# Side-chain replacements in a minibinder against cytidylate kinase

The starting design was a 69-residue minibinder that laid two helices against a largely helical surface of its target, cytidylate kinase. All structures and outcomes described here were computed, and remain predictions untested by experiment.

Target sequence: MAKKTITISGLPGSGTTTVAKILAEKLEMKYVNMGEIFREMAEEMKMKLESFEKYCEEHPEIDSEIDRRQEEIMKKGNVIVEGRLSGWIAHLKKLRAFKIWLDCDEKERTRRIVEREGGEIFERKAEMKEREESEERRYRKFYGINIHDKSIYDLVIDTTSIPPEKVVEQILEKIRERREMNPYFK

Starting binder sequence: SNLMATPENERDFQQLKRHVEGYLREARANAGTQAGEEHINIAVALVKLYADYLTRARLRELRALLATV

Along the binder's first helix, D12 formed a salt bridge with target R68, L16 and H19 met target E65, and Y23 lay against target H59 and E61. From the second helix, binder I42, A45 and L49 reached a hydrophobic patch that included target M41, M45, I62 and I66. Binder L46 and Y50 also touched target E65, while binder K48 paired with target E44. Just beyond this helix, binder Y53 rested on target R69 and E72.

Each step made one replacement in the current lead, the best design up to that point.

## 1. Y50R

The Y50R variant had a higher predicted affinity than the starting design. The tyrosine, on the second helix, had hydrogen-bonded to target E65 and R68. Arginine instead formed salt bridges with target E65 and E72 while lying along R68 and R69. Pairing with the glutamates probably outweighed the cost of approaching the positive charge of target R68. Elsewhere, binder L49 gained contact with target M41, and binder I42 lost contact with target F52. Y50R was carried forward.

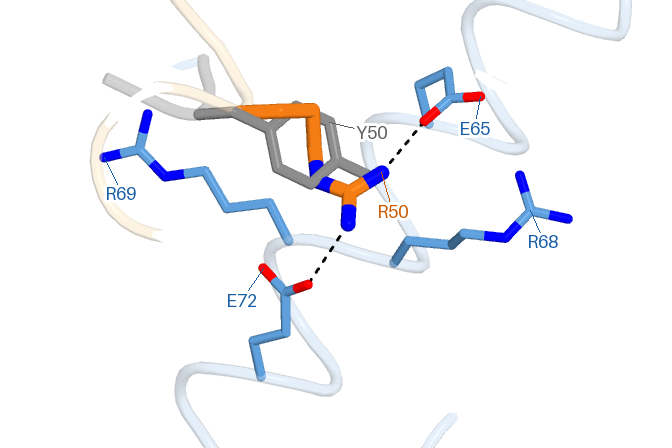
Y50R among target E65, R68, R69 and E72, with the old side chain in gray, the new one in orange and target residues in blue. Dashes in these pictures mark polar contacts in a single prediction; the text follows the consensus of the predictions, so the two can differ.

## 2. Y53K

Following Y53K, the binder was expected to hold the target far less tightly than the current lead. In the lead, this loop tyrosine spread across target R69, E72 and I73. Lysine kept only the contact with E72, and the backbone hydrogen bond from binder L49 to target R69 disappeared. A broad ring seemed to suit this surface better than a flexible charged chain, even with a glutamate nearby. Y53 was retained.

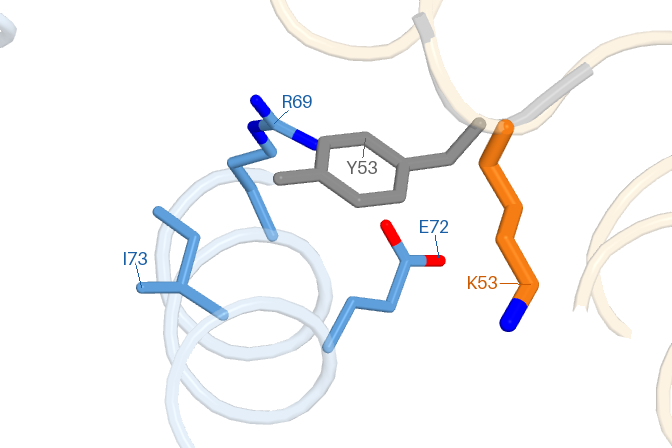
Y53K beside target R69, E72 and I73.

## 3. L49F

In the model, L49F appeared to compromise binding severely. The leucine, on the second helix, fitted among target M41, E65, I66 and R69. Phenylalanine reached target I37 but gave up E65, I66 and the backbone hydrogen bond to R69, and binder H19 no longer packed against target E65. The ring may have been too bulky to let the helices settle. The replacement was dropped.

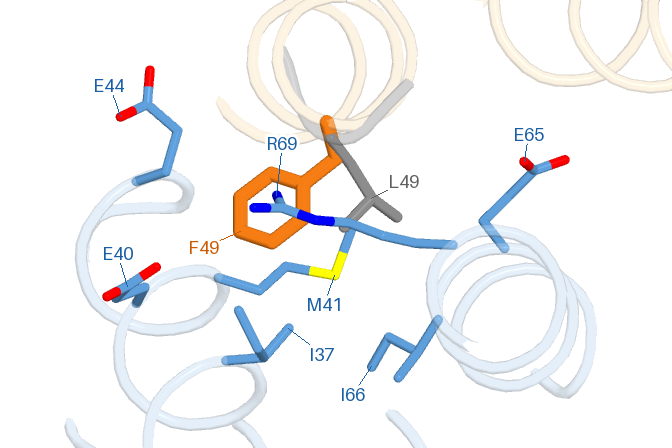
L49F with nearby target residues, including I37, M41, E65, I66 and R69.

## 4. L49M

L49M was predicted to be strongly detrimental to binding. Methionine touched the same target residues as leucine and preserved the backbone hydrogen bond to target R69, so the contacts did not explain the loss. One possibility is that a flexible, unbranched chain costs more to hold in place. Leucine stayed.

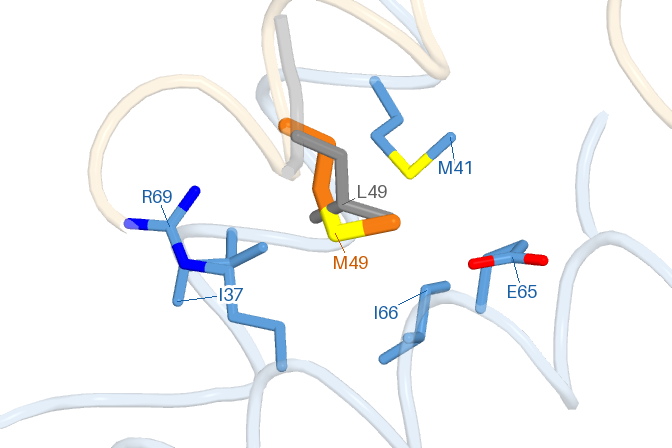
L49M among target I37, M41, E65, I66 and R69.

## 5. R50L

R50L amounted to a large loss in computed binding. Leucine could not reproduce the arginine's salt bridges to target E65 and E72, and the variant could not be placed reliably on the target. Both tyrosine and arginine had offered polar groups to this charged surface, which suggested that a purely hydrocarbon side chain was a poor match. The current lead kept R50.

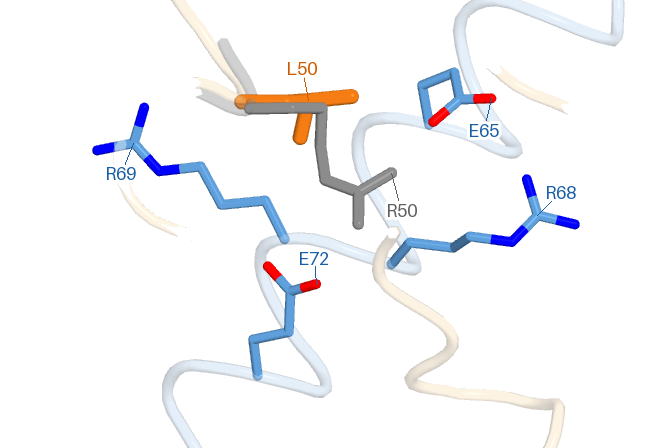
R50L, laid onto the earlier design's pose, with target E65, R68, R69 and E72.

## 6. D12M

Predicted affinity was lower for the D12M variant than for the current lead. Methionine on the first helix still leaned on target R68 but lacked the aspartate's salt bridge, and binder Q15 lost its own contact with that arginine. Packing alone apparently did not make up for the charge pair, and D12 remained.

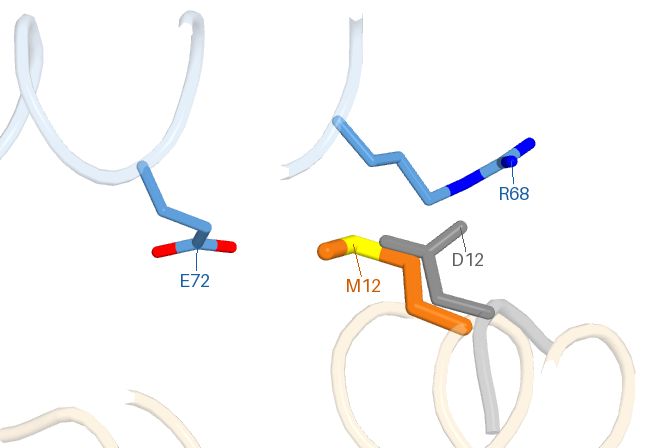
D12M near target R68 and E72.

## 7. Q15K

With Q15K, the design was expected to bind less tightly. The glutamine, one helical turn from binder D12, had rested against target R68. Lysine instead made a hydrogen bond to target S64. Its positive charge may have steered it away from the arginine, with the new bond providing too little in return. The replacement was not kept.

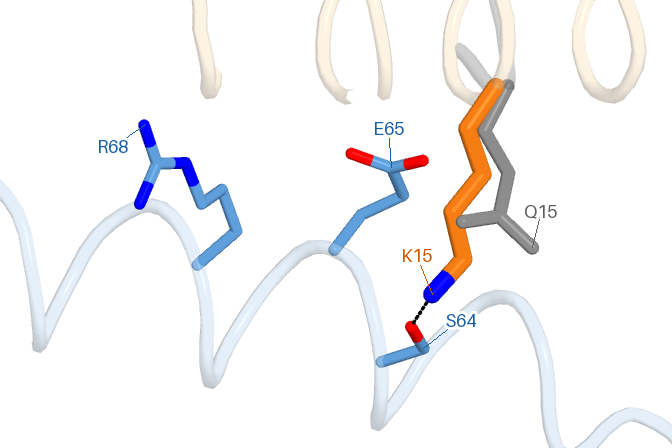
Q15K with target S64, E65 and R68.

## 8. L46K

According to the calculation, L46K weakened binding greatly. The leucine, in the middle of the second helix, had lain against target E65. Although lysine could in principle pair with that glutamate, no dependable binding arrangement emerged. A plausible reason is that this position bordered the hydrophobic patch, where stripping water from a charged group would be costly. Binder L46 stayed.

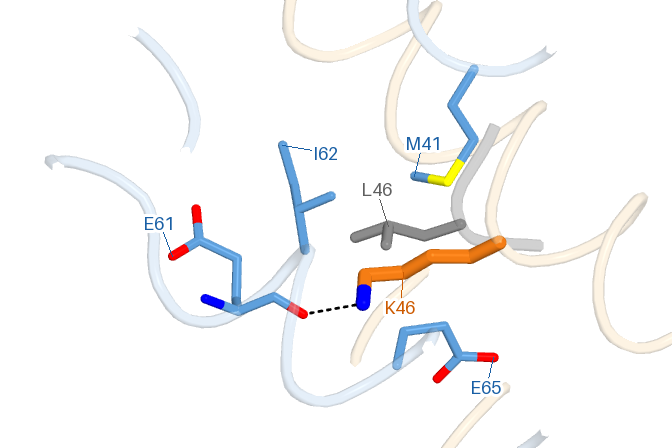
L46K among target M41, E61, I62 and E65.

## 9. L16Y

L16Y appeared highly unfavorable for modelled binding. Leucine had contacted target E65 from the first helix, whereas the tyrosine variant's position on the target was too uncertain for contacts to be assigned. The larger ring might have crowded the binder side chains gathered around that glutamate. The current lead was unchanged.

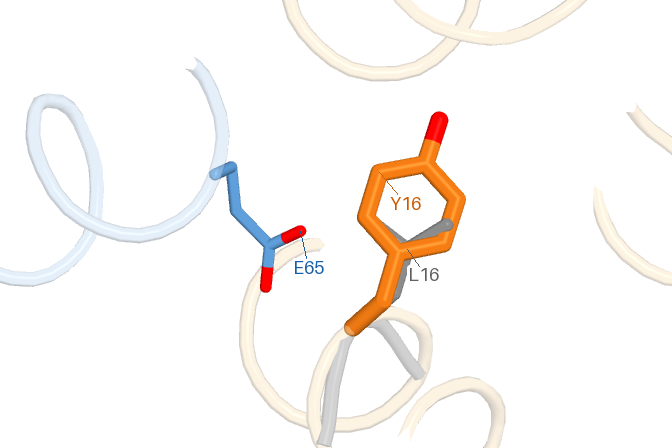
L16Y beside target E65.

## 10. H19R

H19R was a major setback for predicted binding. The histidine, on the first helix, had touched target E61 and hydrogen-bonded to target E65. Arginine might seem a natural partner for these acids, yet the model found no convincing complex. The compact shape and bonding geometry of histidine may have mattered more than added charge, and H19 was retained.

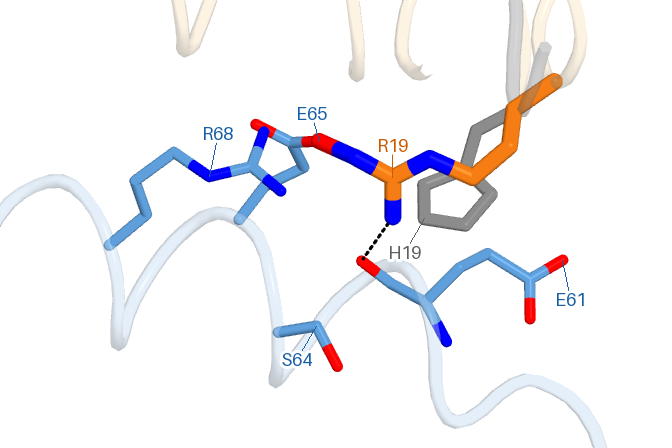
H19R with target E61, S64, E65 and R68.

## 11. K48I

The K48I variant fell far below the current lead in predicted affinity. Lysine had extended from the second helix to lie along target E44 and form a salt bridge with it. The shorter, uncharged isoleucine only grazed target E44 and R69. It probably sacrificed the charge pair without finding a hydrophobic surface in exchange, and it was set aside.

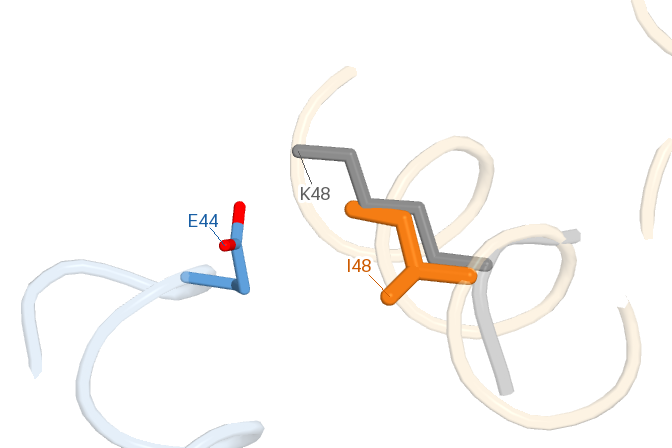
K48I beside target E44.

## 12. I42A

Following I42A, the binder was expected to hold the target more tightly. Isoleucine on the second helix had contacted target M45 and I62; alanine kept M45 and met target Y55 in place of I62. Its neighbors gained as well: binder H39 formed a hydrogen bond to target Y55, and binder Y23 reached target I62. Removing a branched side chain seemed to let this end of the interface fit more closely. I42A joined Y50R in the current lead.

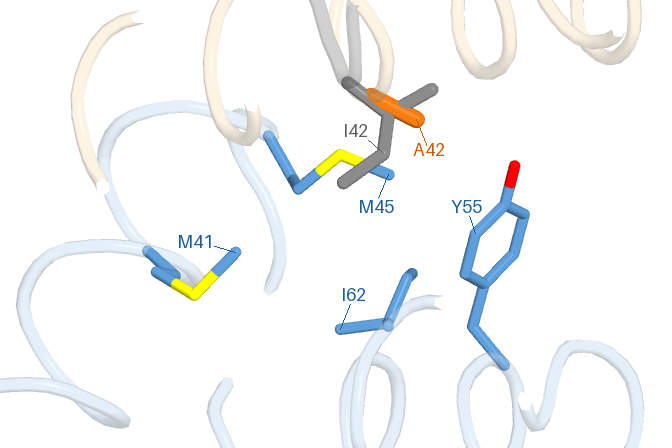
I42A among target M41, M45, Y55 and I62.

## 13. L49F with A42 present

Repeated in the new lead, L49F again appeared to compromise predicted binding severely. This time phenylalanine kept target I66 and the backbone hydrogen bond to target R69 while adding target I37. As before, however, both it and binder H19 lost their packing against target E65. That shared loss hinted that the ring disturbed the fit around the glutamate, although it could not account for the methionine result. Leucine again stayed.

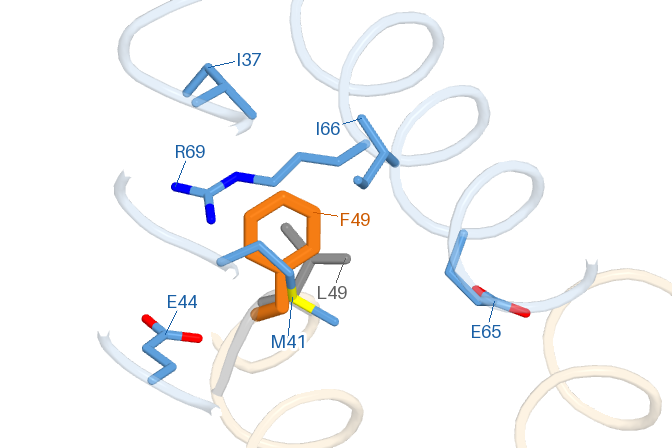
L49F with target I37, M41, E44, E65, I66 and R69.

## 14. H39M

H39M appeared very damaging to computed binding. In the current lead, this second-helix histidine lay against target Y55 and hydrogen-bonded to it. Methionine offered neither a ring nor a comparable polar group, and the variant had no trustworthy placement on the target. The interaction that arose with I42A may therefore have become an important anchor. H39 was kept.

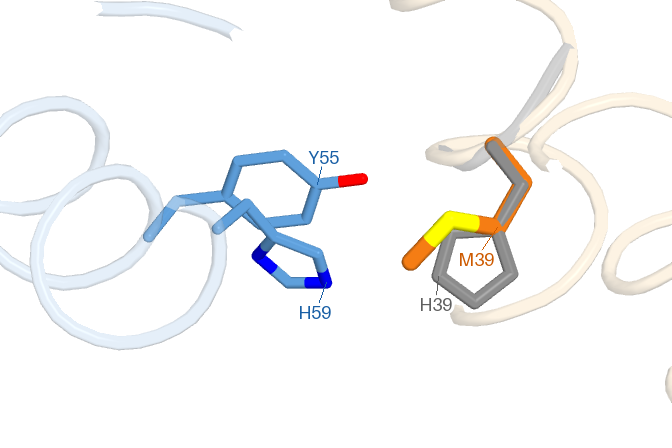
H39M, superimposed on the earlier design's pose, with target Y55 and H59.

## 15. L3M

L3M made essentially no difference to predicted binding. Neither side chain, in the loop near the binder's amino terminus, maintained contact with the target. A salt bridge between binder E8 and target K75 was lost at no evident cost, suggesting that this peripheral pair contributed little. The replacement was not carried forward.

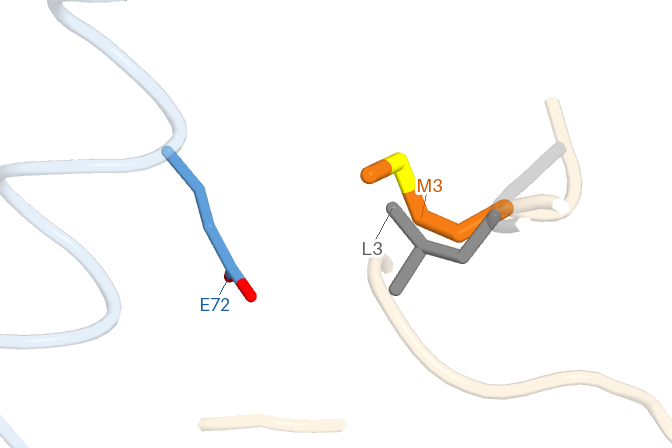
L3M shown with target E72.

## 16. E26R

The E26R variant had a predicted affinity similar to that of the current lead. The glutamate, on the first helix, had made no persistent contact, whereas arginine formed a salt bridge with target E61. The new pair brought no clear benefit, perhaps because water competes well for charges at the rim of an interface. E26 remained.

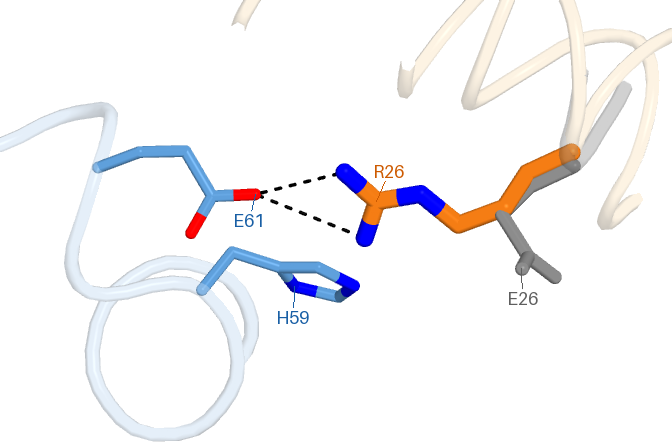
E26R near target H59 and E61.

## 17. Y23F

After Y23F, the design was expected to bind more tightly than the current lead. Phenylalanine preserved the first-helix tyrosine's packing against target Y55, H59, E61 and I62, and lost only the hydrogen bond to E61. The ring apparently supplied the useful interaction, while the hydroxyl may have cost more to remove from water than its bond repaid. Y23F was adopted.

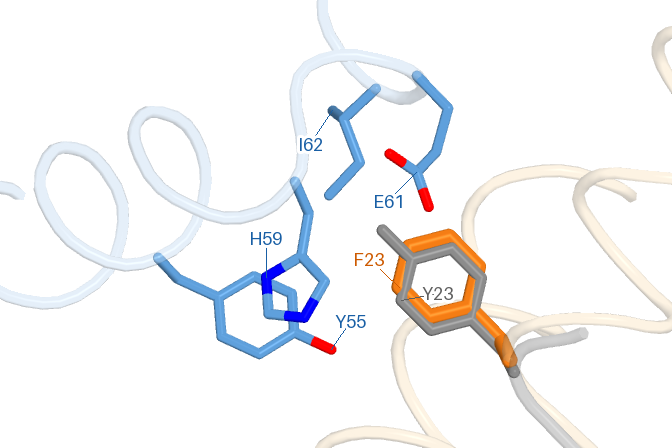
Y23F among target Y55, H59, E61 and I62.

## The resulting design

The best design combined Y23F/I42A/Y50R. Its predicted binding was far better than that of the starting design, and its interface was modelled with confidence.

Final binder sequence: SNLMATPENERDFQQLKRHVEGFLREARANAGTQAGEEHINAAVALVKLRADYLTRARLRELRALLATV

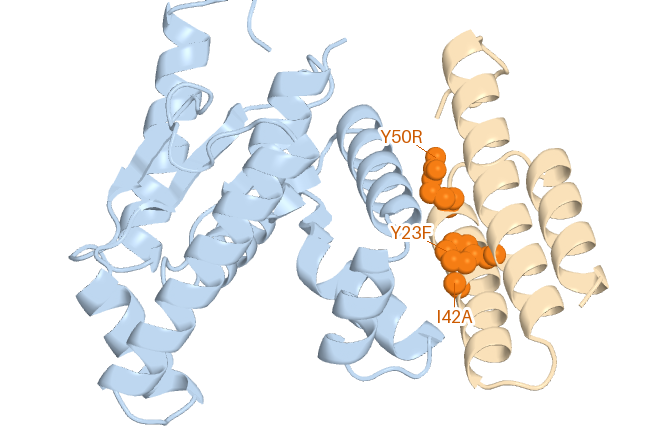
The whole final complex, with the target in pale blue, the binder in pale orange and the side chains of Y23F/I42A/Y50R as orange spheres.

## What the target wants from a binder

At the center of the interface, around target E65 and the adjoining M41, I62 and I66, the predictions favored leucines at binder positions 16, 46 and 49 and a hydrogen-bonding histidine at 19. Larger rings at 16 or 49, methionine at 49 and long positive side chains at 19 or 46 were all strongly disfavored.

Around that center, the predictions favored particular charge pairs: binder R50 with target E65 and E72, binder D12 with target R68, and binder K48 with target E44. Hydrophobic replacements at these positions lowered predicted affinity, whereas an extra salt bridge from binder position 26 added nothing evident. Glutamine at binder position 15 and tyrosine at 53 were both preferred to lysine.

Near target Y55, the predictions favored a small alanine at binder position 42, a histidine able to hydrogen-bond at 39 and an aromatic ring without a hydroxyl at 23. They argued against branched bulk at 42 and against exchanging the polar ring at 39 for methionine.